User: My target is adenylate kinase from Priestia, possibly just one domain of it, and I have a 68-residue minibinder.

Target: MIPVYHLDLWFRDKNMQRIKQLRRRRRKFKRQLDKVVEQKEWIIEGWGYCETYDIRFEKADVIIFLDLSPEECKKRLMNRENYRKKDGTVDKRTLNNHLHKIDKFHQTNRLLILELFQKYEGTYEKTLFPIVRKFNYDQLLTALENIVN

Starting binder: DDEDDRIRLRLSSRRSARRDRPNKILVSASNPDGDVEVLEVLAEILRENNIPFVEIKLDDFELLAAEQ

Backbone model:
């Protein structure tokens, strides 16, 4: 049975929250992640602390990276979220903050991921294919079945 | 709905895993919530291929670590 880990939930863990010093919290997070990646099988999603992303690349058998443009990310956000207040007006401040987070993530976190792909390129094959939505599913299914089997 | 707009999946697999089943899968995305969508598709694929998996919740983490 393959365990699936959602790293963003680790920030909400009571034992993690009890640790007040950032340095100690980062160290505990890293120790827990090191145990997880040494297991025989795992699925990991989520960002966590950026310094712990390298070991995930080092230990993974398969890396699945959904590389969306900022525009596509914003479309999906706006289709999913309602920014209208109860009075019917648009909550522009919250909307702009969320759009800015998408741009910032794309300019920072995405670049780290691309750097790690370069660092480990000799270890991995890569395949790129377009996916518009969930019902381009057959292409993804075929590619992942070839990897999983 | 075949409008292509630069959505890309990059799949990288270790060379040694092509004959063995991959057991260690990293899911990532270029936006804060995009990896949830990939995980949903991955979960459907695992189910269709009868590959059992379990999502580890916050309260379950210590139990799983003891079993490893």
């Amino acid at each position: 049975m393959i365990p699936v880990y959602h790293l963003d939930l680790w920030f909400r863990d009571k034992n993690m929250q009890r640790i007040k010093q950032l340095r100690r919290r980062r160290r505990k997070f890293k120790r827990q992640l090191d145990k997880v990646v040494e297991q025989k099988e795992w699925i990991i999603e989520g960002w966590g602390y950026c310094e712990t992303y390298d070991i995930r690349f080092e230990k993974a058998d398969v890396i699945i990276f959904l590389d969306l443009s900022p525009e596509e990310c914003k479309k999906r956000l706006m289709n999913r979220e309602n920014y209208r207040k109860k009075d019917g007006t648009v909550d522009k401040r919250t909307l702009n903050n969320h759009l800015h987070k998408i741009d910032k993530f794309h300019q920072t976190n995405r670049l780290l991921i691309l750097e790690l792909f370069q660092k480990y390129e000799g270890t991995y094959e890569k395949t790129l294919f377009p996916i518009v939505r969930k019902f381009n599913y057959d292409q993804l299914l075929t590619a992942l079945e070839n990897i999983v089997n | 709905d075949d409008e292509d707009d630069r959505i890309r999946l990059r799949l990288s697999s270790r060379r040694s895993a092509r004959r063995d089943r991959p057991n260690k899968i990293l899911v990532s995305a270029s936006n804060p919530d995009g990896d949830v969508e990939v995980l949903e598709v991955l979960a459907e694929i695992l189910r269709e291929n009868n590959i059992p998996f379990v999502e580890i919740k916050l309260d379950d983490f210590e139990l799983l670590a003891a079993e490893q």

What is the site like?

Advisor: It is broad, spanning hydrophobic strands and the surrounding helices and loops. The binder's three strands pair with the target's backbone, while its two helices and its loops add side-chain contacts. All structures and outcomes here are computed: a prediction, rather than an experiment, decides each comparison.

User: Let's call the best binder so far the parent sequence. What do the binder mutations R10K and P22L do?

Advisor: Arg10, in strand 1, rests against target Phe65 and Phe117; loop residue Pro22 meets target Val62, Ile147 and Val148. The mutant scores below the parent sequence. The binder shifts, and Lys10 pairs with target Ile63 instead of Phe65, suggesting a less favorable strand alignment.

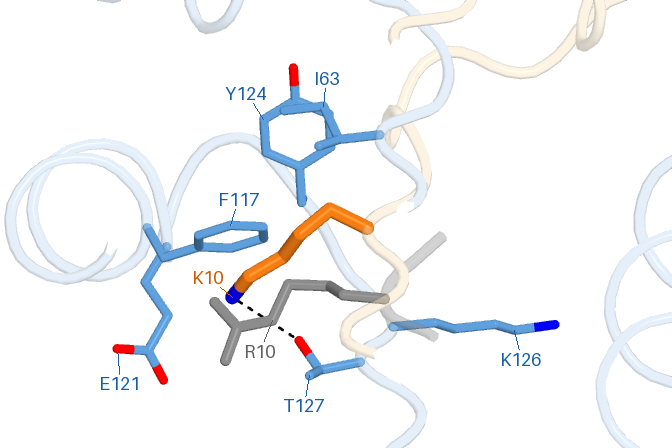
R10K near target Ile63, Phe117 and Tyr124, with the old side chain gray, the new one orange and target residues blue. The close-ups each come from a single predicted structure, whose polar contacts are dashed; the text goes by what most predictions agree on, which may be fewer bonds.

User: What about D1S, S13I, K24S and P52R?

Advisor: Asp1 has no stable partner, while Ser13 and Pro52 pair with target Glu125 and Ile2. Lys24, in strand 2, lies against target Lys40, Trp42, Ala60 and Asp61. This set is predicted to impair binding greatly. The binder moves, Ser24 gains hydrogen bonds but packs less, and Arg52 loses the backbone pairing. Either loss could matter.

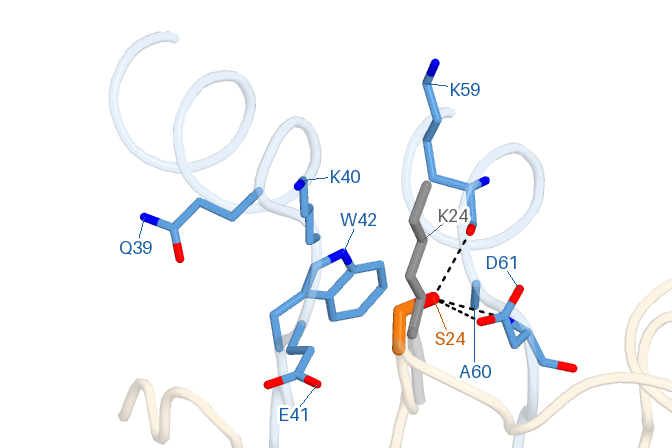
K24S beside target Trp42, Lys59 and Asp61.

User: And K24V, P32F, D35T and L64M?

Advisor: Besides Lys24, this changes loop residues Pro32, against target Phe105, and Asp35, against target Glu45, plus the peripheral Leu64. It scores far below the parent sequence. No reliable placement emerges, so contacts cannot explain why.

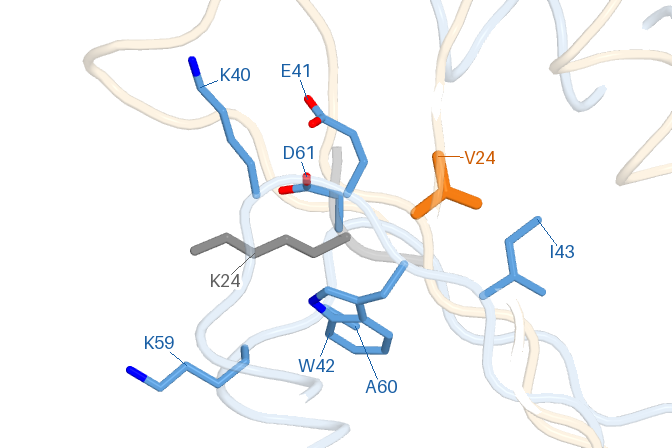
K24V with target Lys40, Trp42 and Asp61.

User: How do R8Q and L9I fare?

Advisor: In strand 1, Arg8 pairs with target Asp67 near the like-charged target Arg110, and Leu9 touches target Leu66 and Leu140. The mutant scores level with the parent sequence, which stays. Gln8 pairs with target Phe65, while Ile9 makes only glancing contacts. Reduced repulsion may offset lost packing.

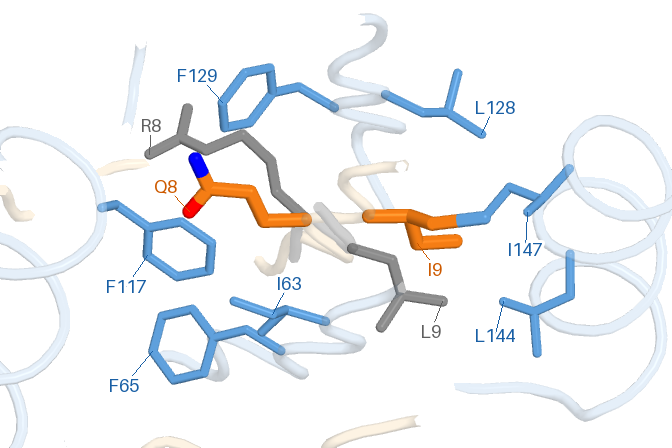
L9I and R8Q near target Ile63, Phe65 and Phe129.

User: What happens with E44D, I45L, E55M and F61Y?

Advisor: In helix 1, Glu44 hydrogen-bonds to target Tyr137, and Ile45 meets target Leu141 and Leu144. Glu55 bonds to target His6, and Phe61 nestles among target Tyr5, Trp10, Gln32 and Val36. Predicted binding is greatly impaired. Both hydrogen bonds vanish and Tyr61 leaves its pocket, perhaps because the added hydroxyl fits poorly.

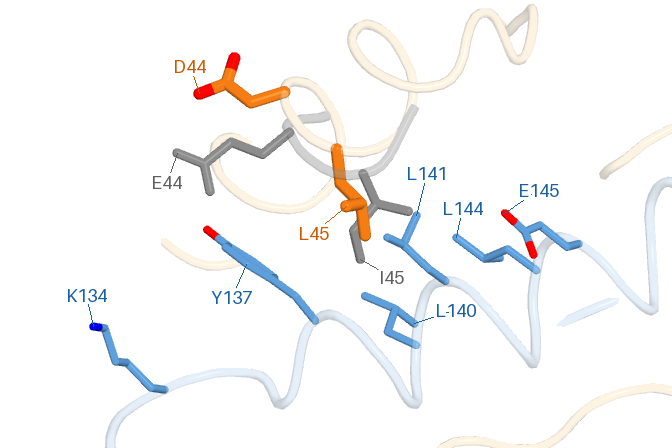
I45L and E44D facing target Tyr137, Leu141 and Leu144.

User: And L11V, V41Y, L46I and P52V?

Advisor: Leu11 contacts target Ile64, Phe129, Ala143 and Ile147; Val41 meets target Tyr137 and Leu140. Leu46 grazes target Ile43, and Pro52 rests on target Met1. The mutant scores far below the parent sequence and cannot be placed confidently. Crowding by the tyrosine is one guess.

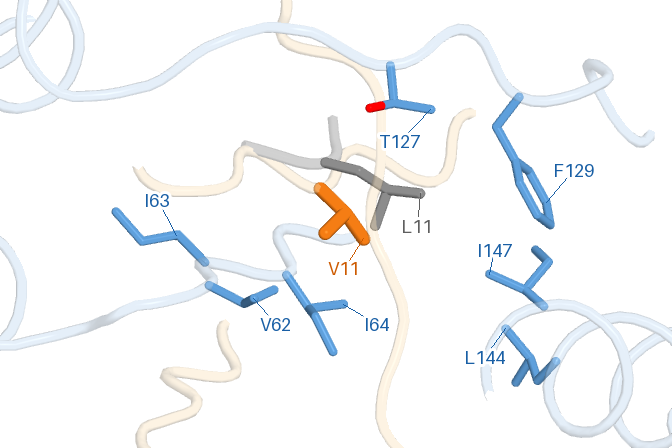
L11V among target Ile64, Phe129 and Ile147.

User: What about E44K and I51V?

Advisor: Glu44 bonds to target Tyr137, and loop residue Ile51 touches target Ile2. Predicted binding is essentially unchanged, and neither mutation is kept. Val51 preserves its contact while Lys44 has no steady partner, so that hydrogen bond seems dispensable.

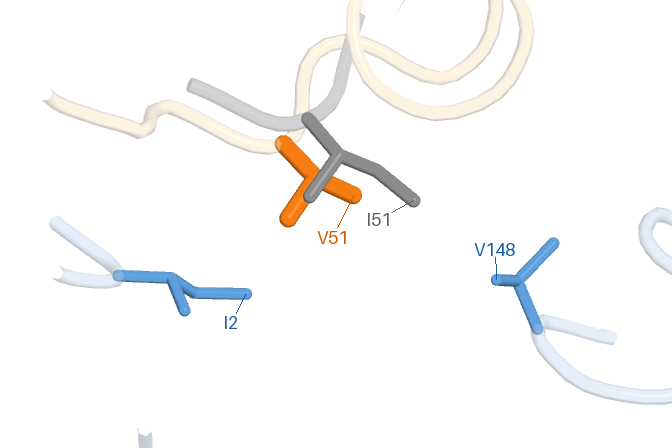
I51V with target Ile2 and Val148.

User: How about D1T, R14K, L26F and E55K?

Advisor: Asp1 is free, and Arg14 hydrogen-bonds to the backbone of target Glu58 and Ala60. Leu26, in strand 2, sits among target Ile44, Arg56, Phe57 and Ile63; Glu55 bonds to target His6. These mutations are predicted to impair binding. Lys14 packs less, Phe26 trades target Phe57 for Trp47, and Lys55 loses the hydrogen bond. Any of these might contribute.

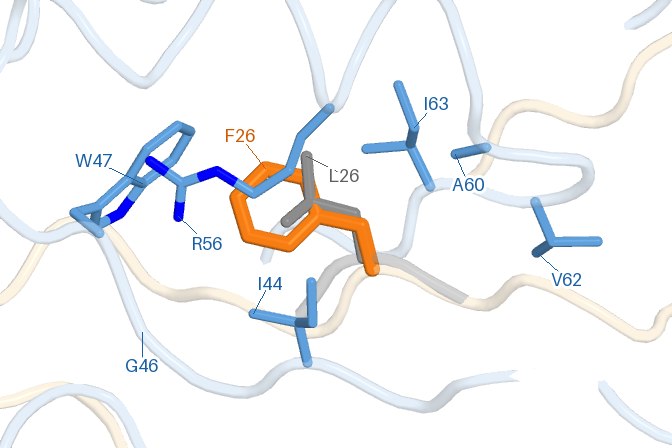
L26F among target Ile44, Trp47, Arg56 and Ile63.

User: And R6Q, R14L, I25M and E48Q?

Advisor: Arg6 skims the target, Arg14 makes those backbone bonds, and Glu48 lies near target Glu145. Ile25, in strand 2, fits against target Ile43, Val62 and Ile64. The mutant scores far below the parent sequence, with no dependable structure. Leucine cannot reproduce arginine's side-chain hydrogen bonds, which may be part of the cost.

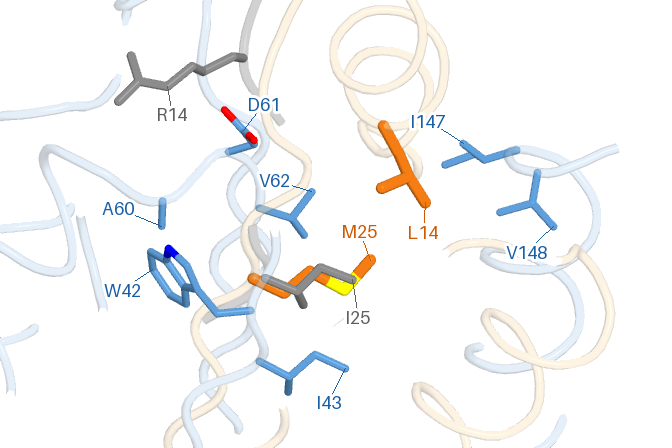
I25M and R14L near target Ile43, Asp61 and Val62.

User: What do I25G and N31Y do?

Advisor: Ile25 occupies that hydrophobic patch, and loop residue Asn31 touches target Cys73. The pair is predicted to impair binding severely, leaving the binder's position uncertain. Glycine removes packing and favors strands poorly, a plausible cause, though the tyrosine could also contribute.

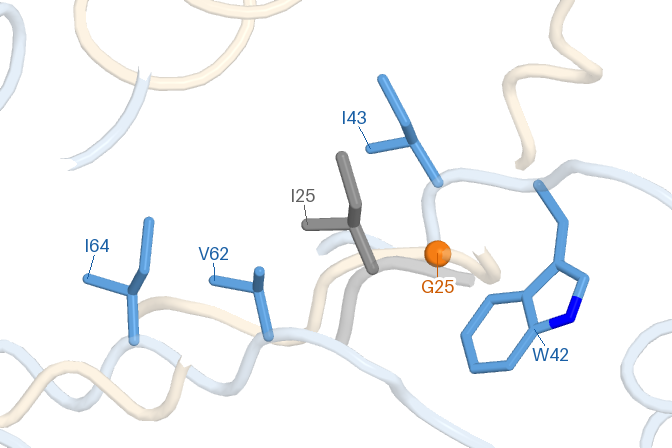
I25G beside target Ile43, Val62 and Ile64.

User: And I7V with L46R?

Advisor: Ile7, in strand 1, contacts target Leu68, Glu72 and Val132; Leu46, in helix 1, only brushes target Ile43. This scores far below the parent sequence. No trustworthy complex is available to explain it, though arginine might disturb the binder's own hydrophobic packing.

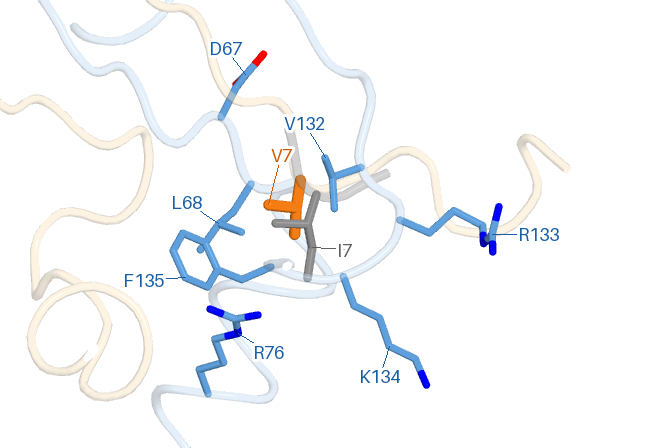
I7V near target Leu68 and Val132.

User: What about S28M, V38F, L46I and E48D?

Advisor: Ser28, in strand 2, hydrogen-bonds to target Tyr53. In helix 1, Val38 meets target Ile64 and Leu66, while Leu46 and Glu48 lie near target Ile43 and Glu145. The mutant scores below the parent sequence. Met28 reaches target Ile113 and Phe38 reaches target Leu140, but the binder shifts and sheds packing elsewhere, suggesting excess bulk.

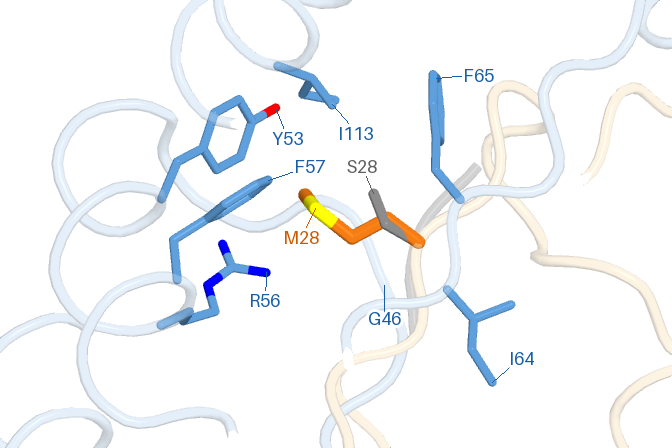
S28M with target Tyr53, Phe65 and Ile113.

User: What happens with D1Q and K24L?

Advisor: Asp1, at the binder's tip, has no lasting contact, while Lys24 stretches along target Trp42 and Asp61. The pair is predicted to impair binding greatly, and no reliable arrangement emerges. K24L is the likelier cause, since every mutant replacing Lys24 falls far behind. Lysine may suit this spot by offering both a long chain for the tryptophan and a positive charge near the aspartate.

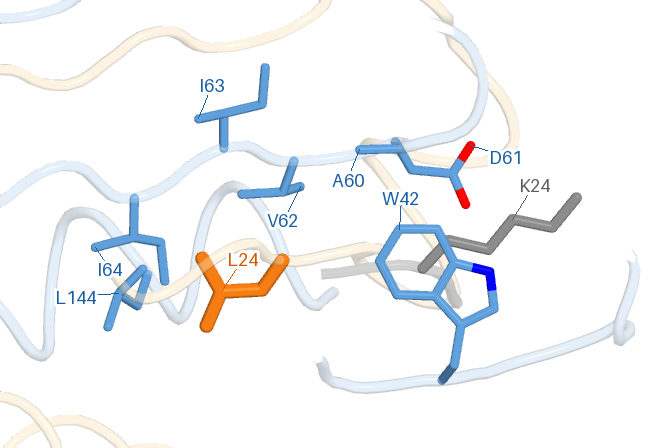
K24L near target Trp42, Ala60 and Asp61.

User: How do L11R, S13V, R21K and L39F fare?

Advisor: Leu11 sits in the patch around target Phe129, Ser13 pairs with target Glu125, and Arg21 grazes target Val148. Leu39, in helix 1, touches only target Val4. The set is predicted to improve binding and becomes the parent sequence. Phe39 spans target Val4, His6, Ile43 and Glu45, and Val13 meets target Ile147, while Arg11 and Lys21 make little contact. The ring's wider packing may outweigh the loss of Leu11.

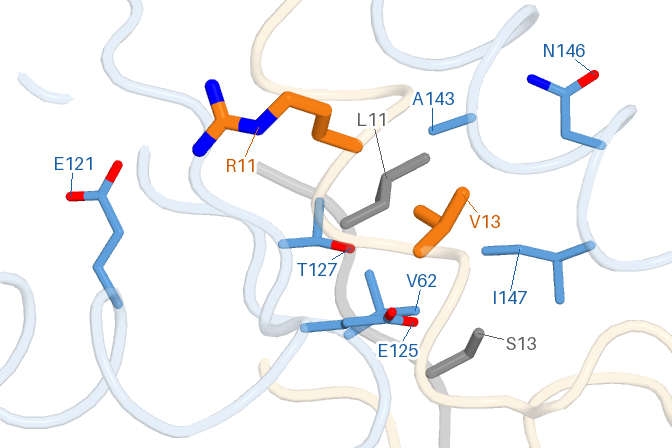
L11R and S13V near target Glu125, Thr127 and Ile147.

User: And R11V with N23E?

Advisor: Arg11 only skims target Glu125. Loop residue Asn23 rests on target Glu41 and hydrogen-bonds with target Lys40, Trp42 and Asp61. The mutant scores above the parent sequence, and both mutations are kept. Val11 pairs with the backbone of target Thr127 and lies against Phe129. Glu23 retains the Trp42 pairing but sits near the like-charged target Glu41 and Asp61. The hydrophobic, strand-favoring valine is the more plausible source of the gain, though it is not tested alone.

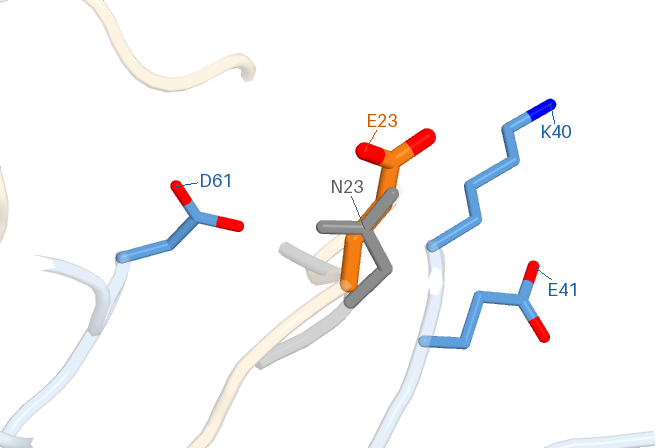
N23E beside target Lys40, Glu41 and Asp61.

User: What about V13I, R14E, L26V and G34S?

Advisor: Val13 pairs with target Glu125, and Arg14 bonds to target Tyr124 and the backbone of Phe57, Glu58 and Ala60. Leu26 sits among target Ile44, Trp47, Arg56 and Ile63, while loop residue Gly34 makes little contact. This mutant scores below the parent sequence. Ile13 meets target Val62 and Ser34 stays peripheral, but Glu14 loses those hydrogen bonds and the shorter Val26 no longer reaches target Ile44 or Trp47. Both losses could contribute.

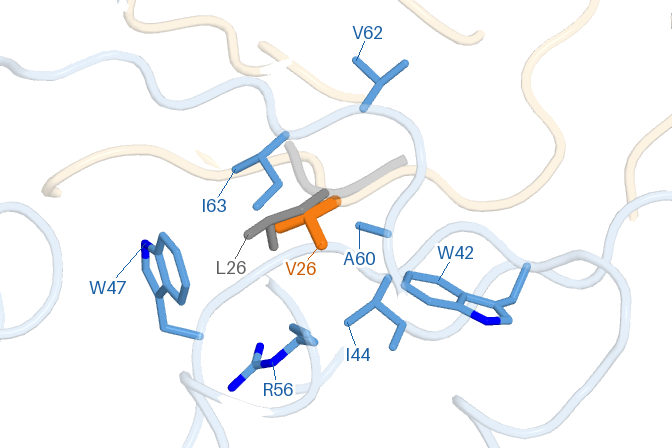
L26V among target Trp42, Ile44, Trp47 and Ile63.

User: What do A29S, P32R, E37Y and L46A do?

Advisor: Ala29, in strand 2, touches target Leu66, and Pro32 tucks against target Lys101, Ile102 and Phe105. In helix 1, Glu37 forms a salt bridge with target Arg76, and Leu46 hardly meets the target. These are predicted to impair binding greatly. The binder shifts; Ser29 and Ala46 change little in their contacts, but Arg32 finds no steady partner and Tyr37 loses the salt bridge. Adding a positive charge and removing a negative one probably suits this basic region poorly.

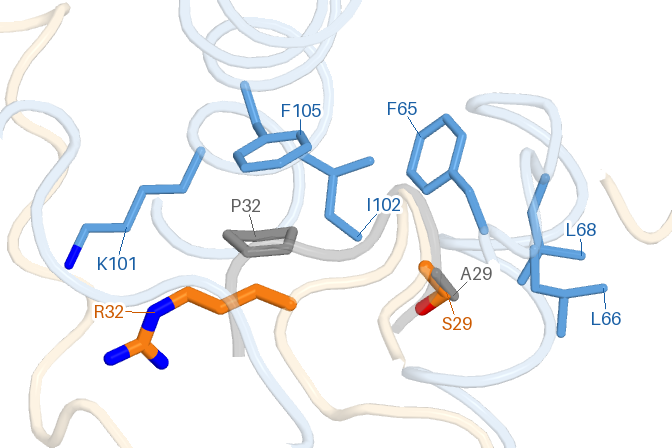
A29S and P32R near target Leu66, Lys101 and Phe105.

User: How about R8N and E23S?

Advisor: Arg8 pairs with the backbone of target Asp67, and Glu23 lies beside the acidic target Glu41 and Asp61. The mutant scores about the same as the parent sequence, which stays. Asn8 keeps the pairing, and Ser23 hydrogen-bonds to target Asp61. Binder Arg19 loses its salt bridge with target Glu125, which may cancel any benefit.

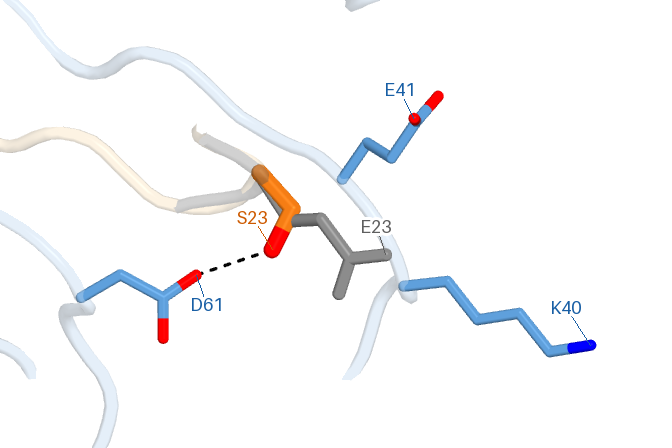
E23S with target Lys40, Glu41 and Asp61.

User: Which design is best overall?

Advisor: The one carrying L11V, S13V, R21K, N23E and L39F, which scores far above the starting binder.

Final binder: DDEDDRIRLRVSVRRSARRDKPEKILVSASNPDGDVEVFEVLAEILRENNIPFVEIKLDDFELLAAEQ

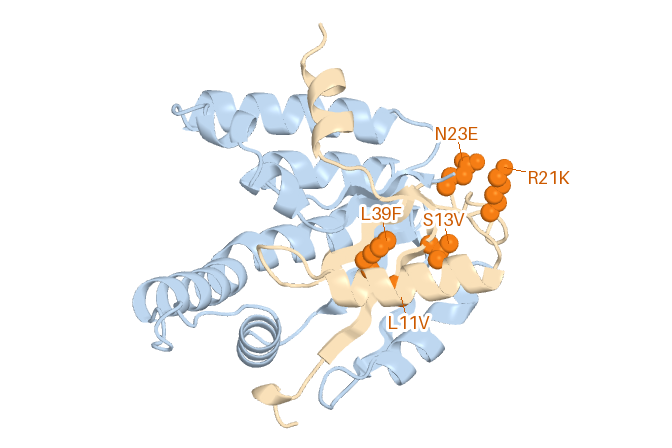
The whole final complex, with the target pale blue, the binder pale orange and side chains that differ from the start as orange spheres.

User: What does this target want from a binder?

Advisor: The predictions favor extensive backbone pairing through binder positions 7 to 14, 23 to 30 and 52 to 56, supported by fitted hydrophobic side chains at Ile7, Val11, Ile25 and Leu26. They favor rings at Phe39, against target Val4, His6 and Ile43, and at Phe61, beside target Tyr5 and Trp10. Useful charges appear to be binder Arg14, with its many hydrogen bonds, Lys24 near target Asp61, and Glu37 facing target Arg76. Binder positions 8, 23 and 44 look tolerant.

They disfavor replacing binder Lys24, Ile25 or Pro32, and adding bulk at positions 28, 38 or 41. Because the mutations come in groups, each of these single-position preferences remains an inference.